# Binding to the Ig-like domain of mouse Skint6

The target was the Ig-like C1-type domain of mouse selection and upkeep of intraepithelial T-cells protein 6 (Skint6), and its partner was an 80-residue minibinder.

Target sequence: ATSSDIQILMHPPNSTGVRLECHSGGWFPQPHMEWRDSKGEYIPATSKSHSQDENEFFNMTMDLFIKSNSYWSAACYIQNFVTHQEESIS

Starting binder: HHHSKHQKLHITIPLPLVLEYWRLGKEAEEKYPNDPEKLRKRVRQLERKYRKLWKPYGADEVLFDPKTGILRLYFIEYNQ

A model of the two together, with the target as the first chain:
Amino acid sequence: ATSSDIQILMHPPNSTGVRLECHSGGWFPQPHMEWRDSKGEYIPATSKSHSQDENEFFNMTMDLFIKSNSYWSAACYIQNFVTHQEESIS
Amino acid sequence: HHHSKHQKLHITIPLPLVLEYWRLGKEAEEKYPNDPEKLRKRVRQLERKYRKLWKPYGADEVLFDPKTGILRLYFIEYNQ
Repeated sequence: ATSSDIQILMHPPNSTGVRLECHSGGWFPQPHMEWRDSKGEYIPATSKSHSQDENEFFNMTMDLFIKSNSYWSAACYIQNFVTHQEESIS
Repeated sequence: HHHSKHQKLHITIPLPLVLEYWRLGKEAEEKYPNDPEKLRKRVRQLERKYRKLWKPYGADEVLFDPKTGILRLYFIEYNQ
């Protein structure tokens, strides 16, 4: 069996909120990546970045800042290029 | 080598649970600043206590880094 790993980092929270990072590697080609709330609605990421390793696989990183009075949960979504295109058409 | 071009992954972060765990780890660090053995013992106790709580969210390992205060959650997904 093969697997894809996701790492979530939570930085020390403060009175204003908490910063989250979502990291995932081993993708080809570059996947679509986004944050969503508990209702499934898109949340704009604070930033997104990527790198490619020697085998051309993409390592994705995405940040989110959650204000203490705003969101109670967040989900990190990652999907390959083909699946994302199919969902965009429908 | 298997190419899964259709794969999508989705991880929901249980913020209240993660925040509670962070606070307890921070409390342990403050209680045992000069006793690394007691700190490790307390952190291990917290990990065992919370292991069942992490499983429904898919987290295989949760690590608290007392130097940075960063909590790292590992999610391993098996794909065909």

The site comprised two strand edges and the nonpolar surface around them. Binder strand 1 paired with target A74 to N80, strand 3 paired with target I6 to M10, and helix 1 covered target M10, P12, P13, L20 and I66. All structures and binding effects described here were computed and would need confirming by experiment.

Each variant was made from the best design so far and compared with it.

## 1. Q7L/T12I/I13W/P16I

Q7L/T12I/I13W/P16I was predicted to bind far worse than the starting design. The pose shifted, with binder position 7 pairing with target C76 instead of N80. Binder I13 had rested against target I8 and W35, whereas W13 found no stable partner. Its bulk may have displaced the strand, although that substitution was not isolated.

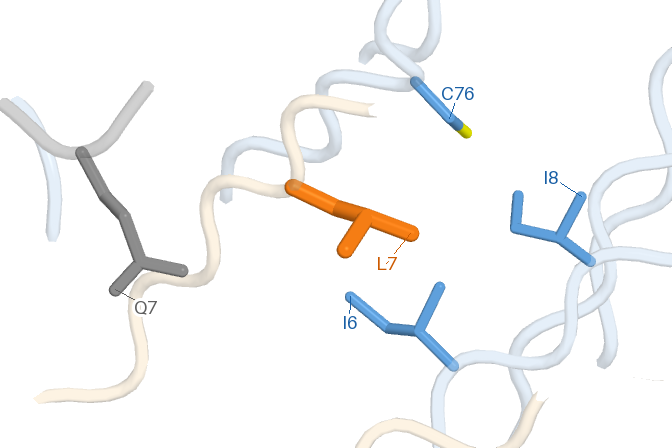
Q7L near target I6, I8 and C76, with the old binder laid onto the new pose (old side chain gray, new orange, target residues blue). These views use one predicted model apiece and draw its polar contacts as dashes; the text follows the consensus of the predictions, so the two can differ.

## 2. K8S

With K8S, predicted affinity was lower. The lysine on strand 1 had touched target Q79 and T83 and formed a salt bridge with E87, while serine touched Y77 and Q79. The lost charge may have mattered in this setting, but nonpolar contacts also disappeared, including that of binder L9 with target W27.

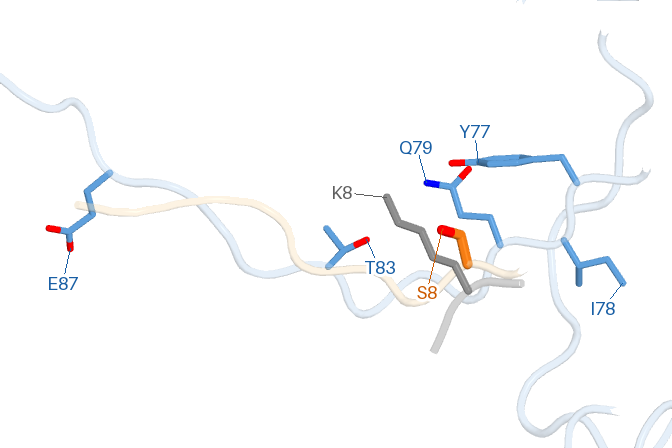
K8S beside target Y77, Q79, T83 and E87.

## 3. Q7N/K8S/P16N/L73F

The combination Q7N/K8S/P16N/L73F was predicted to be harmless but brought no gain and was not kept. Binder N7 and F73 preserved the backbone hydrogen bonds to target N80 and I8. New bonds from binder S4 to target T2 and S3 may have offset the cost of K8S.

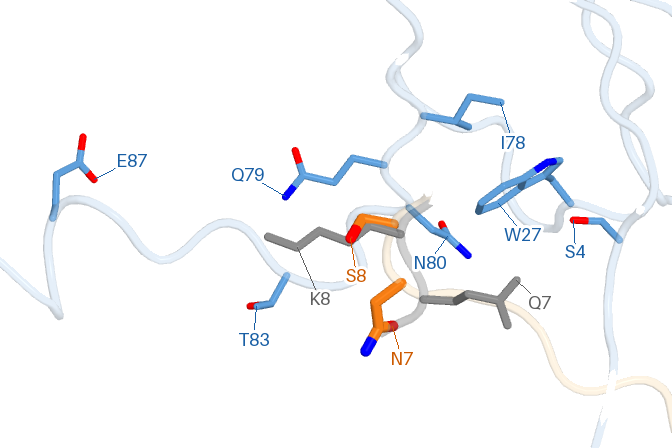
Q7N and K8S near target Q79, N80, T83 and E87.

## 4. G69I/I70Y/R72I/F75I

G69I/I70Y/R72I/F75I, all on strand 3, was inferior by the score. Binder position 72 lost its hydrogen bond to target Q7, position 75 left target I6 and I8, and the backbone bond to target M10 passed from binder L71 to I69. Together these changes suggested disturbed strand pairing.

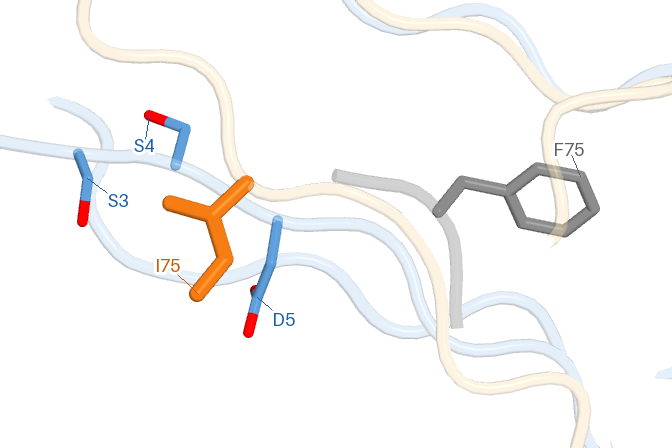
F75I near target S3, S4 and D5, with the old binder laid onto the new pose.

## 5. W22Y/I70Y/L71I/N79S

Predicted affinity was far lower for W22Y/I70Y/L71I/N79S. Yet binder Y22, on the helix, still covered target M10, P12 and P13, and binder I71 still paired with target M10. The smaller ring at 22 or added bulk at 70 may have fitted poorly, and binder K8 lost its salt bridge, but the contacts did not explain so large a drop.

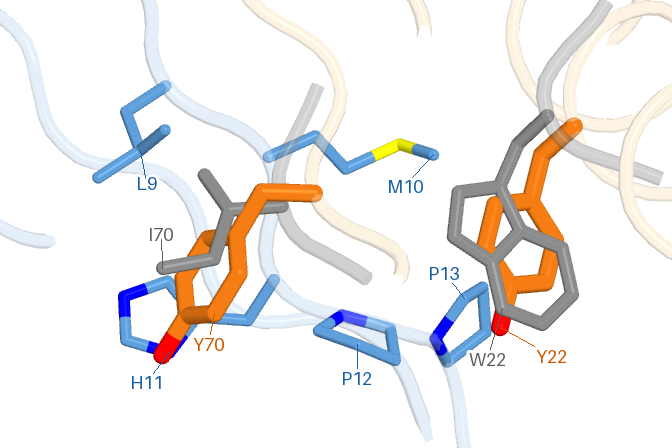
I70Y and W22Y around target L9 to P13.

## 6. Y74F

The single substitution Y74F was predicted to be helpful and was carried forward. On strand 3, both rings lay against target Q7, so the contacts offered no clear explanation. The tyrosine hydroxyl may have been partly shielded from water without gaining a hydrogen bond in return.

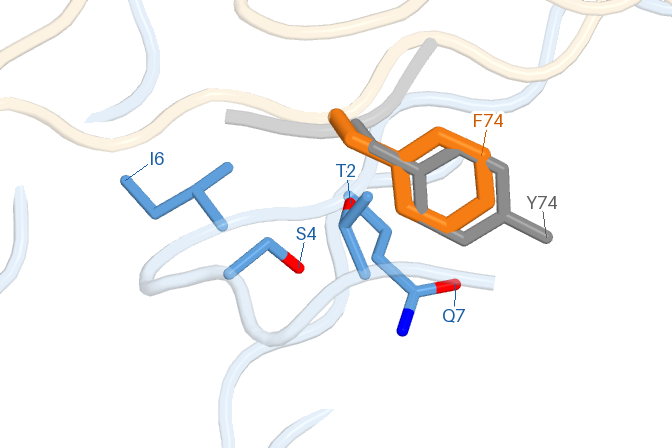
Y74F beside target T2, S4, I6 and Q7.

## 7. S4P

Added to the Y74F design, S4P was probably inferior by the score. The loop serine had rested on target W27, whereas proline only grazed A1, S3 and E87, and binder K8 lost its salt bridge. Proline's restricted backbone may have redirected the loop.

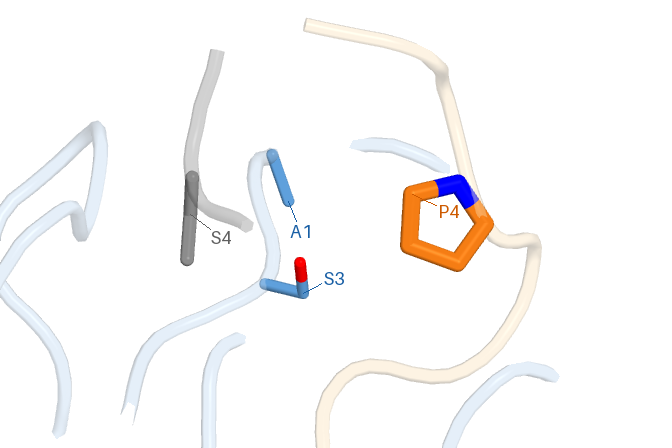
S4P near target A1 and S3, with the old binder laid onto the new pose.

## 8. H10W/T12M/I13W/R72M

H10W/T12M/I13W/R72M was predicted to be very harmful. Binder H10, I13 and R72 had engaged target Y77, I8 and Q7, respectively, but this variant could not be placed reliably enough to read its contacts. It shared I13W with variant 1, casting suspicion on that tryptophan without proving it responsible.

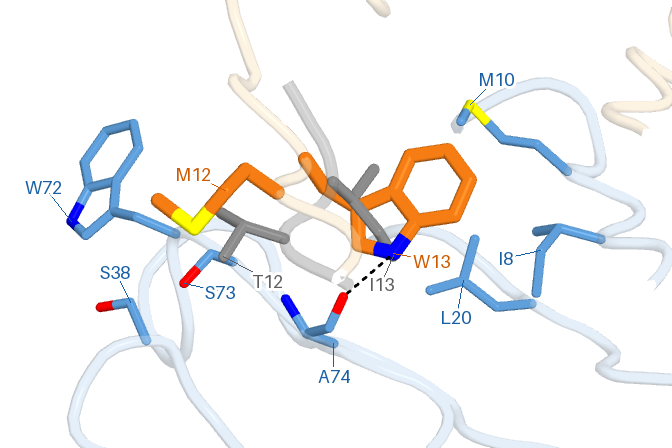
I13W and T12M with target I8, L20, W72 and A74, the old binder laid onto the new pose.

## 9. F74K/F75R

F74K/F75R was predicted to bind better and became the best design so far. Binder K74 still lay against target Q7, and binder R75 kept the backbone bond and packing with target I6 while losing contact with D5 and I8. Lysine and arginine can pack through their hydrocarbon stems and leave their charges in water, which may have suited this edge. Binder L15 also gained a backbone bond to target W72, and the gain came despite loss of the binder's K8 salt bridge.

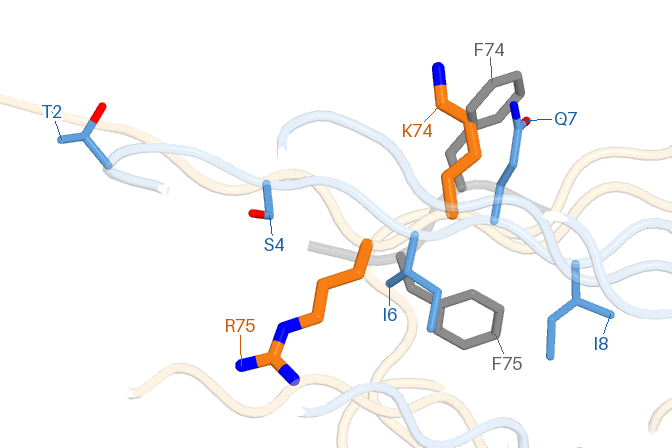
F75R and F74K along target S4, I6, Q7 and I8.

## 10. V18A/G69Q/L73F/E77N

V18A/G69Q/L73F/E77N was slightly superior by the score, and all four substitutions were retained. Binder A18 still touched target M10, Q69 remained peripheral, and F73 kept the backbone bond to target I8. Binder N77 formed a backbone bond with target S4, which the glutamate had only brushed, and binder K5 gained one with target V82. Longer strand pairing may explain the small improvement.

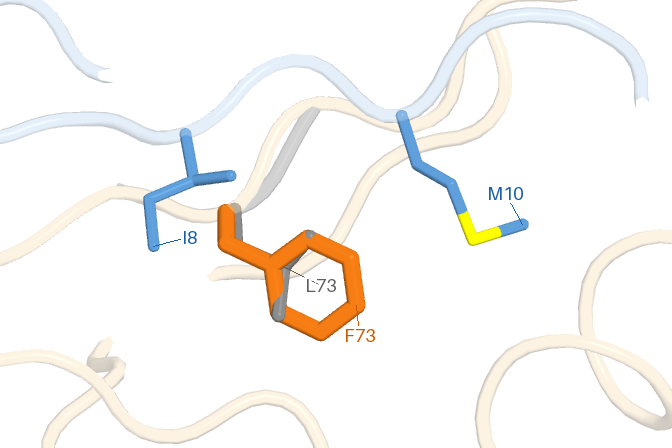
L73F beside target I8 and M10.

## 11. H10I/K74Q

H10I/K74Q left predicted affinity about the same and was not adopted. Isoleucine took over the histidine's contact with target Y77, and glutamine lay against target Q7. Neither the ring at binder position 10 nor the charge at 74 appeared essential.

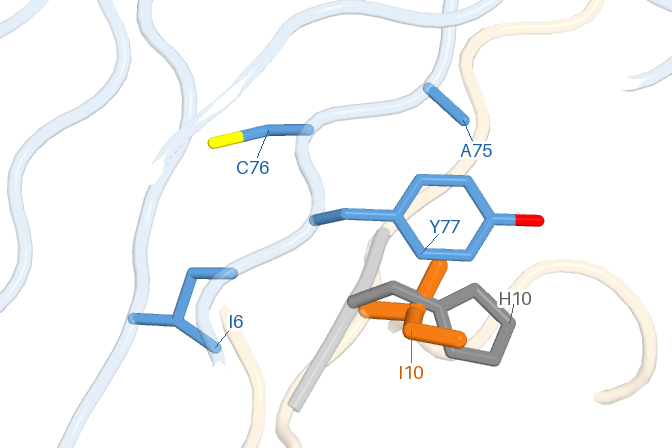
H10I near target A75, C76 and Y77.

## 12. H6K

H6K was predicted to be neutral, so histidine stayed. At the start of strand 1, its ring had rested on target F81, while lysine merely grazed N80. That contact was apparently dispensable, or was balanced by new hydrogen bonds near the target's N-terminus.

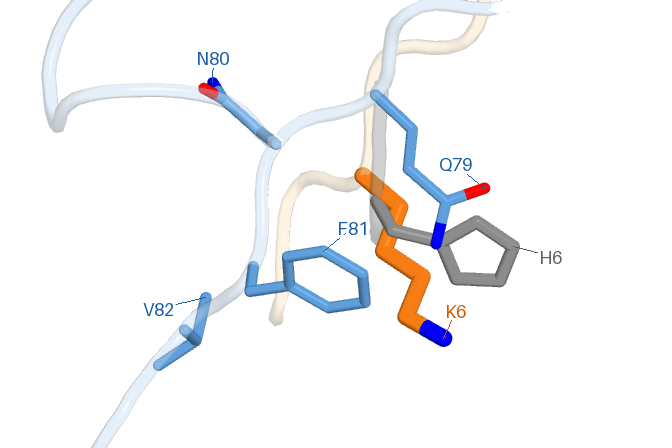
H6K beside target N80, F81 and V82.

## 13. L9W

By the score, L9W made little difference, and it was set aside. Tryptophan kept strand 1 bonded to target I78 and in contact with W27, but gave up the leucine's contacts with S4, D5 and I6. Either hydrophobic side chain seemed adequate.

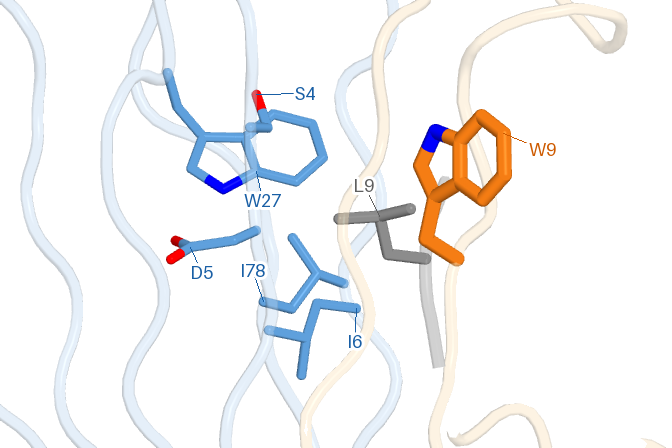
L9W among target I6, W27 and I78.

## 14. H3Y/K8S/I70T/L71I

H3Y/K8S/I70T/L71I was predicted to be harmless, though it did not displace the best design so far. Binder T70 kept contact with target H11 but lost L9, binder I71 stayed paired with target M10, and binder position 3 moved from target H84 to F28, P29 and V82. K8S may have cost little because the salt bridge was already absent.

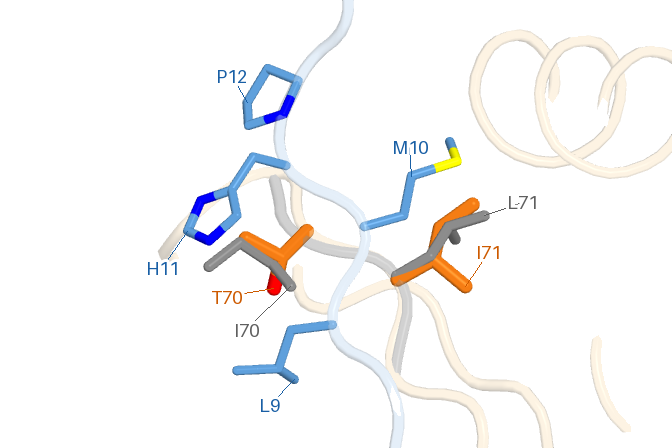
I70T and L71I along target L9 to P12.

## 15. N79D

Predicted affinity was essentially unchanged by N79D, which was not kept. The loop asparagine had no lasting target contact, and aspartate only brushed target S3, probably too peripheral a place for its charge to matter.

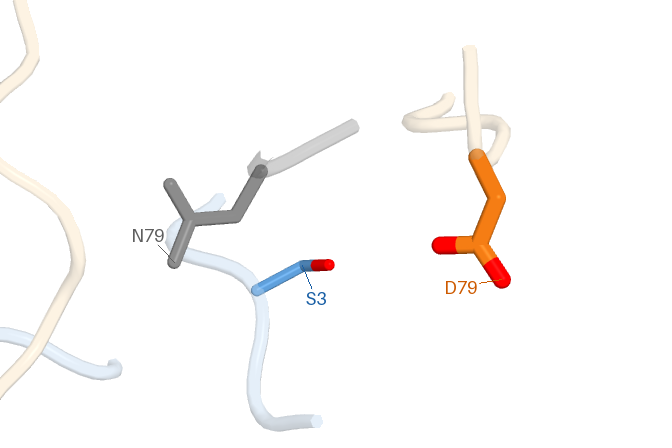
N79D near target S3, with the old binder laid onto the new pose.

## 16. T12I

The T12I variant was predicted to bind about equally well and was not carried forward. Both side chains lay against target A75. Both are also β-branched and suited to strands, and the extra hydrophobicity apparently added little.

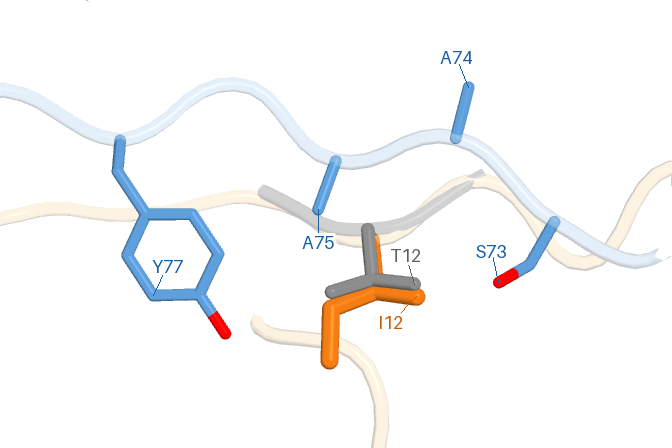
T12I beside target S73, A74, A75 and Y77.

## 17. H3N/K8Q/H10I/I13N

H3N/K8Q/H10I/I13N was level by the score and was not retained. Binder position 3 lost contact with target H84, while binder Q8 gained a hydrogen bond to target Y77. Binder N13 preserved the packing on target I8 and backbone bond to A74, suggesting that size mattered more than strict hydrophobicity there.

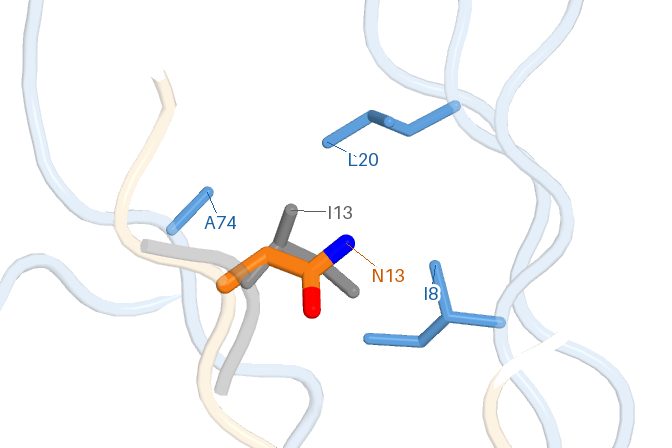
I13N near target I8, L20 and A74.

## What the target wants from a binder

The best design overall was variant 10, predicted to bind far better than the start. It carried V18A/G69Q/L73F/Y74K/F75R/E77N, and its interface was modelled with confidence.

Final binder: HHHSKHQKLHITIPLPLALEYWRLGKEAEEKYPNDPEKLRKRVRQLERKYRKLWKPYGADEVLFDPKTQILRFKRINYNQ

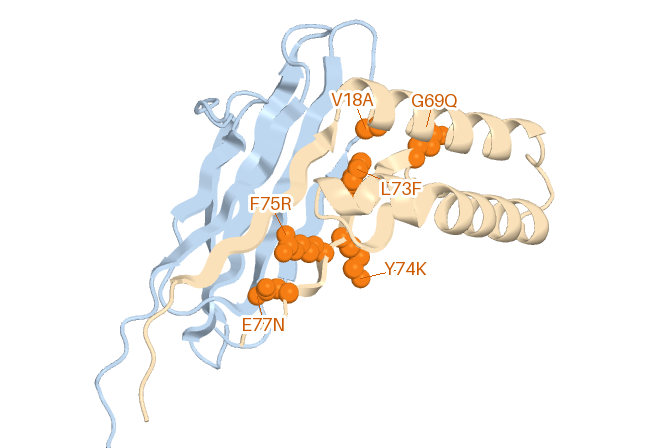
The final complex, with the target pale blue, the binder pale orange and side chains that differ from the start as orange spheres.

The predictions favored backbone pairing along both target edges. Binder positions 5, 7, 9, 11, 13 and 15 paired with the stretch from target V82 to W72, and binder positions 71, 73, 75 and 77 with that from target M10 to S4. Nonpolar side chains completed the interface: binder L9, I11 and I13 around target W27, I6 and I8, binder L15 against target I66 and Y71, and binder W22 over target M10, P12 and P13. Long polar side chains suited binder positions 72, 74 and 75, beside target Q7 and I6, while binder positions 6, 10, 12 and 79 tolerated modest changes.

The predictions disfavored changes that shifted either strand's pairing, and probably proline at binder position 4. Shortening binder K8 was costly alone in the starting design but tolerated in combinations. Tryptophan at binder position 13, tyrosine at 22 or 70, and nonpolar replacements of R72 appeared only in inferior variants, always alongside other substitutions, so the case for avoiding them remained provisional.